Side-chain changes in a minibinder against the Lon protease 2 proteolytic domain

The target is the proteolytic domain of Lon protease 2 from Hydrogenovibrio crunogenus. Its site combines a helix face, short strands and several loops, with nonpolar patches set among acidic side chains.

Target sequence: NQQMGTVTGLAWTSMGGATLTIEASRVHTLNRGFKLSGQLGDVMQESASIAYSYIASNLDKYKADPEFFDKAFVHLHVPDGATPKDGPSAGVTMATALLSLARNEAIKKPLAMTGELSLTGQVLPVGGIREKVIAARRVGIKELILPDENRKDYDELPDYLKEGMTLHFAKHFDDVAKLTFHI

Starting 72-residue minibinder: SNGEAKREIEEILKEMRELAKDDKNLQYYVKFLERVFESLKTEEEREKKLQMYKNALERIKKFLEGEPLTFI

A model of the two together, with the target as the first chain:
Amino acid sequence: NQQMGTVTGLAWTSMGGATLTIEASRVHTLNRGFKLSGQLGDVMQESASIAYSYIASNLDKYKADPEFFDKAFVHLHVPDGATPKDGPSAGVTMATALLSLARNEAIKKPLAMTGELSLTGQVLPVGGIREKVIAARRVGIKELILPDENRKDYDELPDYLKEGMTLHFAKHFDDVAKLTFHI
Amino acid sequence: SNGEAKREIEEILKEMRELAKDDKNLQYYVKFLERVFESLKTEEEREKKLQMYKNALERIKKFLEGEPLTFI
């Protein structure tokens, strides 16, 4: 996706994998606020709060206006709204969407990512790597950012699932920001 | 409130670990909740999160019974 504030995430279900587009938007600048939507479970809401806090406290580090969130009411939405969604593995994805919004800069290439984000910016391993790789391939996405600690899960996949893929393994959100916004 | 929320969350986490013991993907979901619990230092903080743990346990049970849920 080429829109500011949008980032492609990766999910797993009992039926396989899926891609989801996470959308961050500045609704208005009358007061600070943060709203979520998309039938998100409590765990994902907690993960979103962590991502918001991490980005808001590190805007200067990532070359965004350090006051961006002080006056912005931000809405983070996860389509599609018909299926319940939960879990922490979109933490890096939500953080990237928020940073894209705060930098007023879109990701210019088809890229998907997954990873849990800690409050200090660590990228932690997630489940569903096989399902997530298959889902990305199905929609033509060949470049992925995965947690470094999931490298073995990727390496264990059959060769045909890895053919033509470009993988980036991240330990810290700094790695993700460098890959997505060259900072 | 005198350690009750802490004990309730600990019991919920124990049940989650058992339910997820044979599902590596689900184990990562439980590990996140364990990390959140480790960050809760007071009973007040734990009381505020107790419903999240109750809801998460129910989601795991429903998922294992076949209800659709997207983990992300």

Binder helices 2 and 3 lie across target V43, D86 and their surroundings, while the binder's C-terminal tail forms backbone hydrogen bonds with target W12 and the P84–S89 loop. All structures and binding outcomes here are computational predictions, and none comes from an assay. Each step modifies the baseline, meaning the best design so far.

Step 1. In L33→N/T70→I, the original L33 rests on target V43, and T70 lies against target T13 and K85. With these changes, the binder is predicted to rank above the starting design, and it becomes the baseline. N33 only grazes V43, while I70 keeps the backbone hydrogen bonds to target P84 and D86 and adds contact with T83. Fuller tail packing may explain the gain, though neither change is isolated.

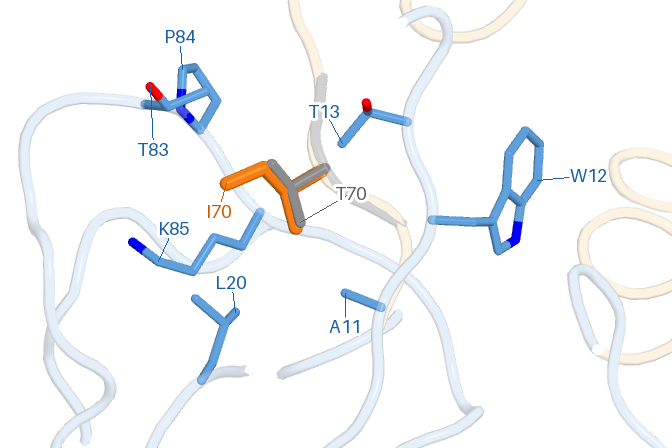
T70→I near target T13, T83 and K85, with the old side chain gray, the new one orange and target residues blue. Dashes in these pictures mark polar contacts in a single prediction; the text goes by what most predictions agree on, which may be fewer bonds.

Step 2. Consider D23→V/I72→V, where D23 skims target W12 and I72 nestles among target A11, L20, M44 and A90. Predicted binding hardly changes, and the baseline stays. V23 has no lasting contact, and V72 meets target M44, G87 and A90 with its backbone still anchored. A smaller aliphatic residue seems acceptable here.

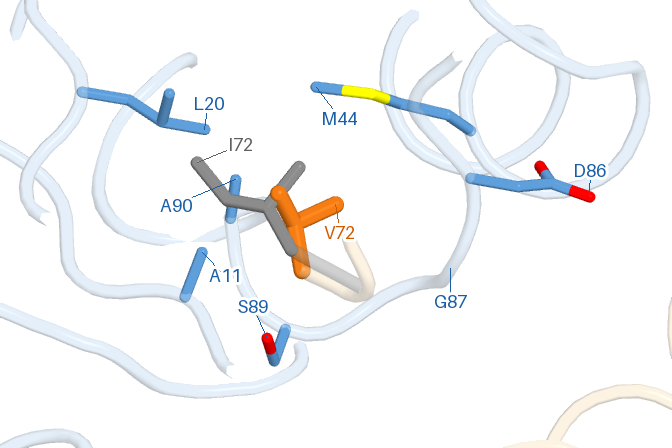
I72→V among target A11, L20, M44 and A90.

Step 3. F63→V/L69→F replaces F63, which covers target W12 and S14, and L69, which touches target P84 and K85. In this model, the pair appears to leave the binder far worse at binding, and it is dropped. F69 keeps its neighbors and adds target D86, but V63 makes no stable contact. Valine may be too short to replace the ring, although F69 could share the cost.

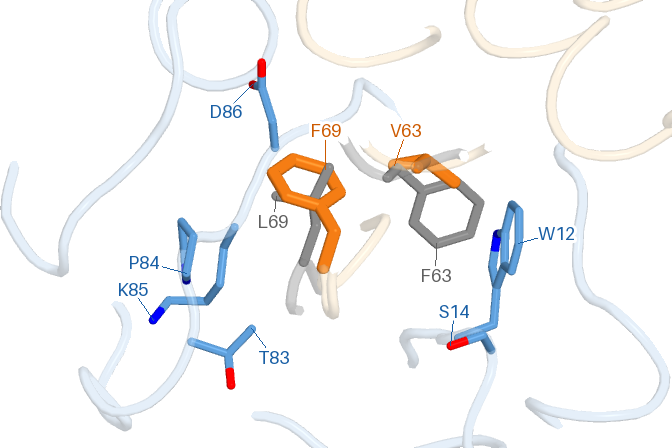
F63→V/L69→F beside target W12, S14, P84 and K85.

Step 4. Before M52→H/N55→Y, M52 leans on target D42 and N55 hydrogen-bonds to it. The variant is predicted to lose affinity and is not kept. Both D42 contacts vanish, leaving H52 brushing target V43 and Y55 brushing target D86. Binder Y29 also loses its hydrogen bond to D86. The rings probably fit this acidic edge poorly.

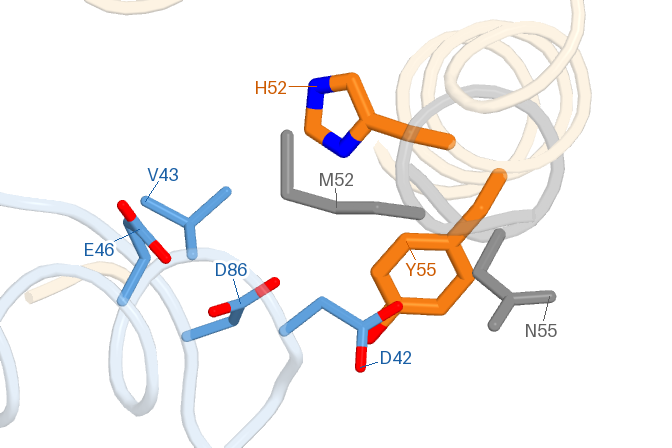
M52→H/N55→Y near target D42, V43, E46 and D86.

Step 5. In N25→L/I72→S, the original N25 hydrogen-bonds to target E131 and the G128 backbone, and I72 fills the pocket by target M44. The predicted effect is much weaker binding, so the baseline stands. L25 still touches target W12 and G127 but lacks those hydrogen bonds. S72 bonds to the target L10 backbone but gives up L20, M44 and A90. Lost polar pairing, lost nonpolar burial or both could be responsible.

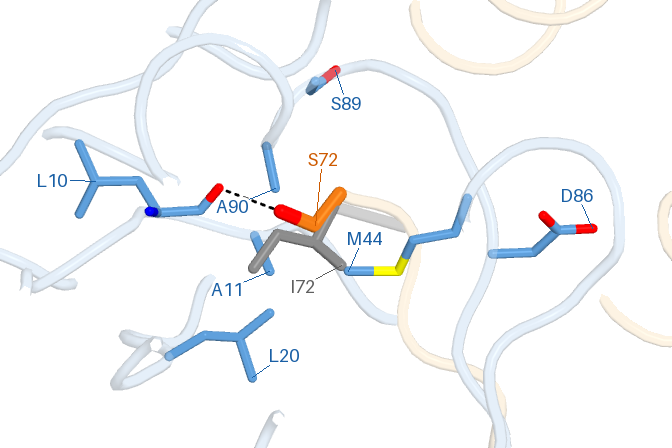
I72→S among target L10, A11, L20, M44 and A90.

Step 6. N55→S/L69→I alters N55, the hydrogen-bond partner of target D42, and L69, which sits against target P84 and K85. Introducing the pair is expected to raise binding, and both changes enter the baseline. S55 keeps the hydrogen bond and also fits against D42, whereas I69 only skims target W12, T13 and P84. Compact serine may suit D42, but the contacts do not clearly explain the gain.

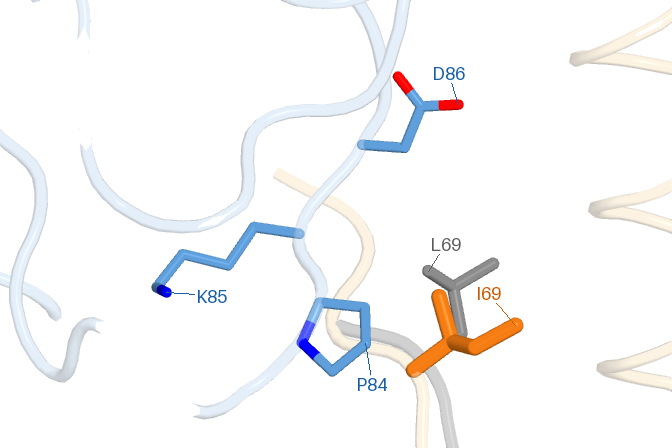
L69→I beside target P84, K85 and D86.

Step 7. In M52→L/I72→L, the outgoing M52 spans target D42, V43 and E46, and I72 contacts target G9, L10, A11, L20, M44 and A90. With both leucines, the binder is predicted to rank alongside the baseline, which is retained. L52 touches only E46, and L72 meets target A11, M44, K85 and A90. Similar nonpolar bulk apparently suffices.

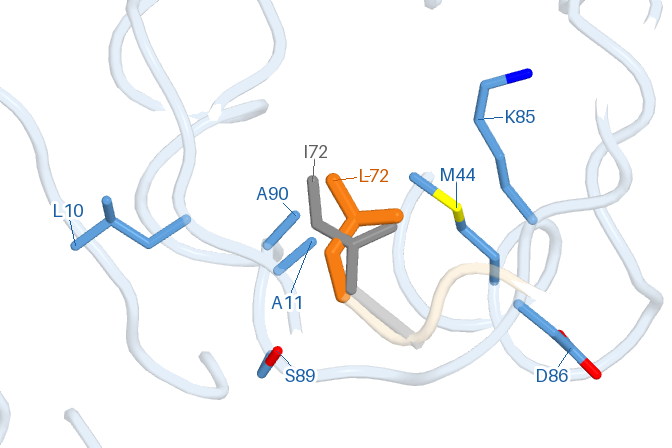
I72→L among target A11, M44, K85 and A90.

Step 8. Consider K61→R/I72→L, where K61 has no persistent target contact and I72 occupies the same pocket. Modelled binding is about the same, and neither change is adopted. R61 remains unengaged and L72 repeats its step 7 contacts, again suggesting that the pocket accepts either isomer.

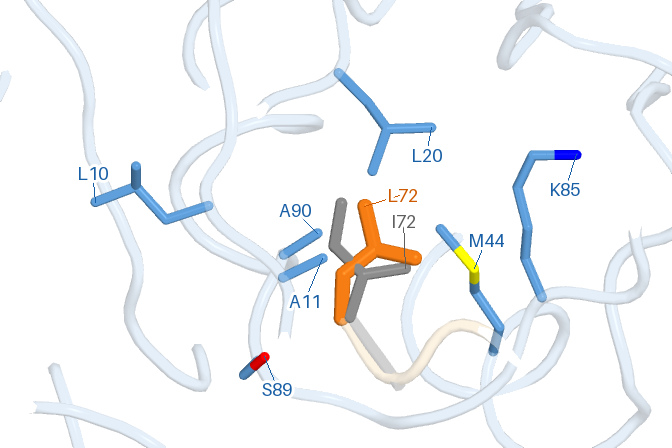
I72→L with target L10, A11, L20 and M44.

Step 9. A56→M/F71→I replaces A56, which grazes target V43, and F71, which lies against target W12 and pairs with its backbone. In this model, the binder appears far worse at binding, and the pair is discarded. I71 keeps both kinds of W12 contact. M56 presses on V43, while binder Y29 loses V43 and binder F32 loses target E46 and I50. Methionine may crowd helix 2, or W12 may prefer an aromatic partner.

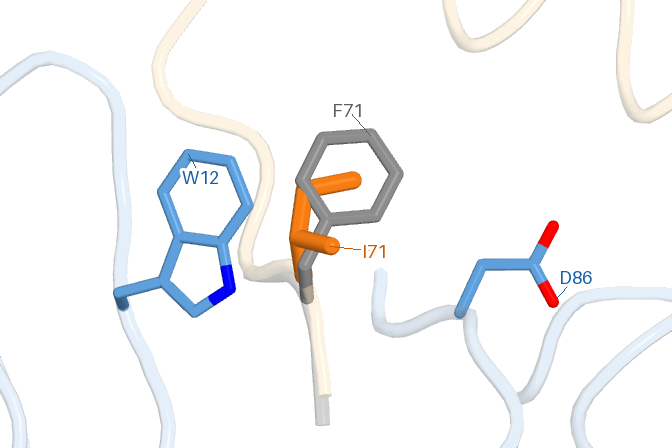
F71→I beside target W12 and D86.

Step 10. Before N33→L/R59→T, N33 brushes target V43 and R59 forms a salt bridge with target D86. The variant is predicted to keep roughly the affinity of the baseline, which stays. L33 regains firm contact with V43, while T59 scarcely reaches D86. Either the salt bridge adds little or the restored packing offsets its loss.

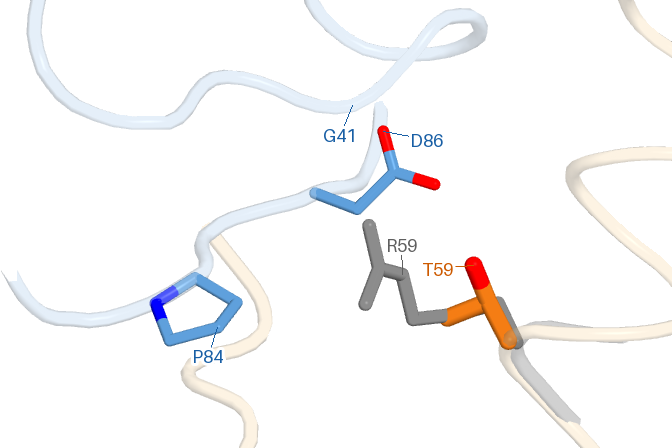
R59→T near target G41, P84 and D86.

Step 11. In K31→R/M52→L/R59→T/I72→L, the original K31 has no stable contact, M52 spans target D42, V43 and E46, R59 pairs with target D86, and I72 fills its pocket. The predicted effect is slightly stronger binding, and all four changes are carried forward. R31 stays unengaged, L52 keeps methionine's neighbors, T59 hydrogen-bonds to D86, and L72 contacts target A11, L20, M44, K85 and A90. Small adjustments may add up, but no single change can be credited.

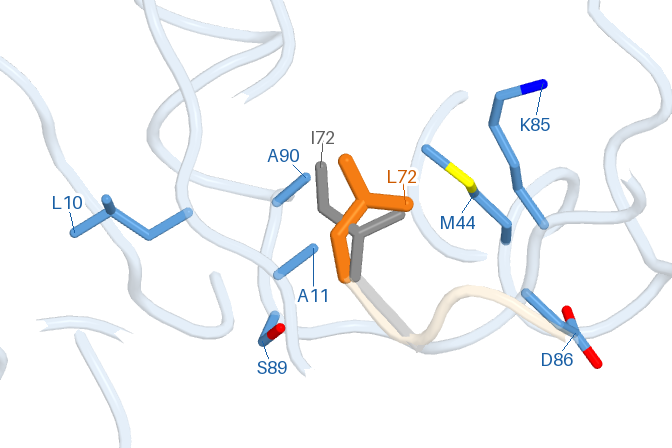
I72→L with target A11, M44, K85, D86 and A90.

Step 12. F32→R/T59→K/F63→N/I70→E alters F32, seated on target V43, E46, I50, P88 and E116, and T59, bonded to target D86. F63 covers target W12 and S14, and I70 meets target T13, L20, T83 and K85. Introducing the set is expected to lower binding sharply, and the baseline holds. R32 and K59 form salt bridges with E116 and D86, respectively. However, R32 loses V43, E46 and I50, N63 loses S14, and E70 loses L20 and K85. The new charge pairs probably cannot repay the lost packing.

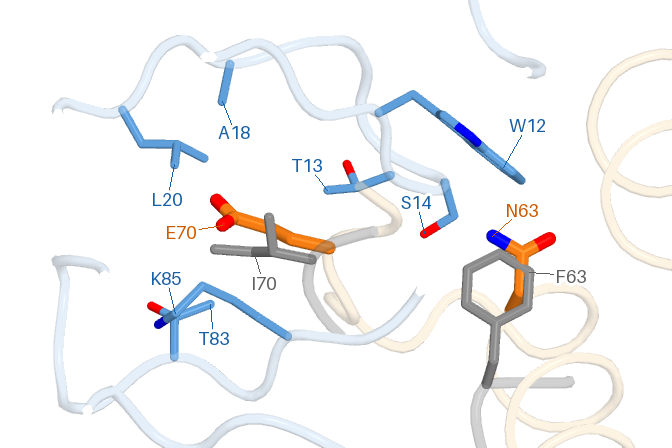
F63→N/I70→E near target W12, T13, S14, L20 and K85.

Step 13. K6→R/K54→R exchanges lysines in binder helices 1 and 3, neither in sustained contact with the target. With these changes, the binder is expected to rank level with the baseline, which is kept. The arginines also stay off the interface and preserve the charge, plausibly explaining the tie.

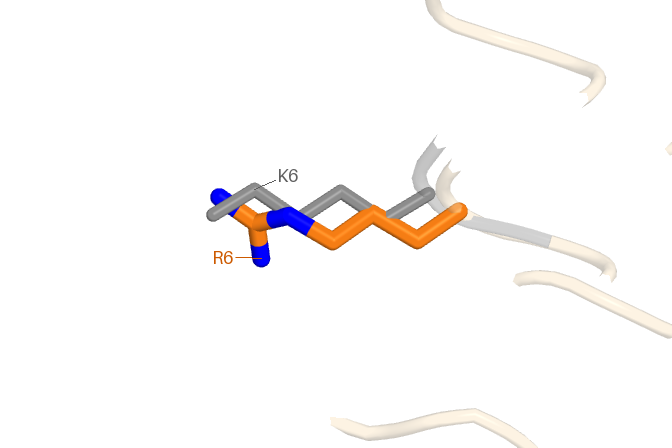
K6→R, with no target residue close enough to draw.

Step 14. Consider A56→Y/F63→L, where A56 lightly touches target V43 and F63 rests on target W12 and S14. Predicted binding suffers greatly, and the pair is set aside. Y56 reaches target P88, L63 keeps only S14, and the binder shifts, breaking the hydrogen bond from its N25 to target G128. Added bulk at 56 and loss of the ring at 63 are both plausible causes, echoing steps 9 and 3.

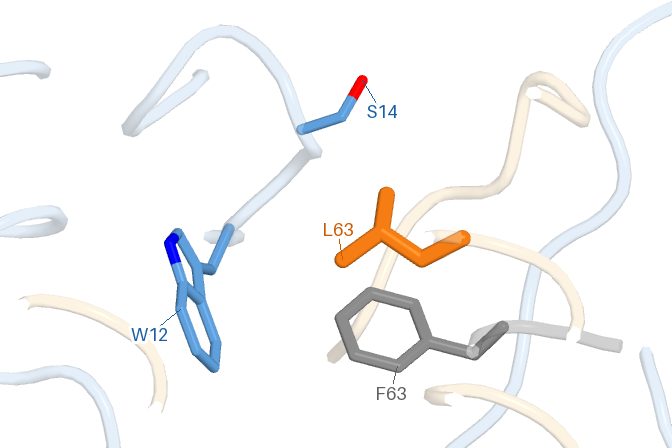
F63→L beside target W12 and S14.

Step 15. Before N25→V/N33→K/I70→E/F71→V, N25 bonds to target G128 and E131, N33 grazes target V43, I70 lies by target T13 and T83, and F71 adjoins target W12. In this model, the changes appear to leave the binder far worse at binding, and none is kept. The binder cannot be placed reliably, so no new contacts can explain the result. Positions 25, 70 and 71 each figure in earlier large losses, making all three possible contributors.

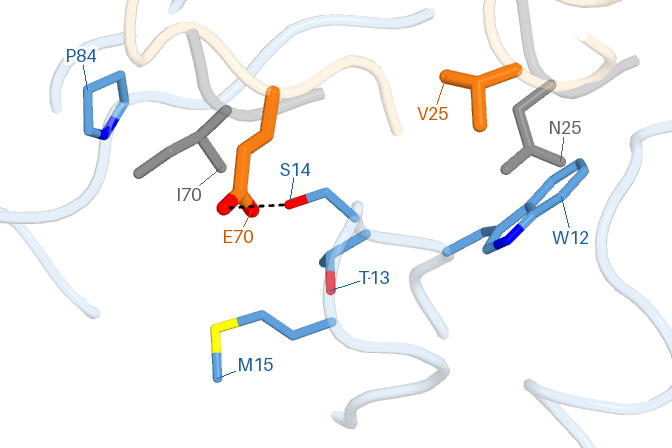
N25→V/I70→E near target W12, T13, S14, M15 and P84, with the old binder overlaid on the new pose.

The best design overall comes from step 11 and carries K31→R/L33→N/M52→L/N55→S/R59→T/L69→I/T70→I/I72→L. It is predicted to bind far better than the start, with a confidently modelled interface.

Final sequence: SNGEAKREIEEILKEMRELAKDDKNLQYYVRFNERVFESLKTEEEREKKLQLYKSALETIKKFLEGEPIIFL

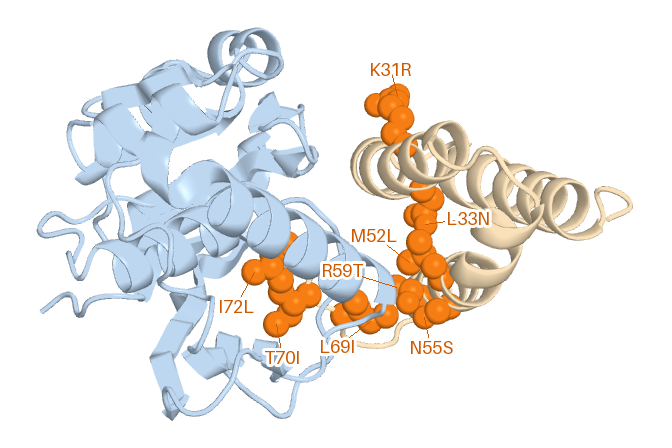
The final complex, with the target pale blue, the binder pale orange and side chains that differ from the start as orange spheres.

The predictions favor a binder tail that pairs its backbone with target W12, P84 and D86 and presents nonpolar side chains: isoleucine at 70, phenylalanine at 71, and leucine, isoleucine or valine at 72. On binder helix 2, they favor N25 for hydrogen bonds to target G128 and E131, and F32 over target V43, I50 and P88. Binder Y28 and Y29 add packing, and binder R35 and K49 form salt bridges with target E116 and E46, though these four are never varied.

On binder helix 3, the favored pattern is leucine or methionine at 52, a small hydrogen-bond donor at 55 for target D42, alanine at 56, threonine or arginine at 59 for target D86, and phenylalanine at 63 against target W12. Because the changes come in groups, each preference is an inference. With that caution, the predictions favor avoiding rings at binder positions 52 and 55, bulk at 56, nonpolar residues at 25, charge at 32 and 70, serine at 72, and loss of the aromatic ring at 63 or 71.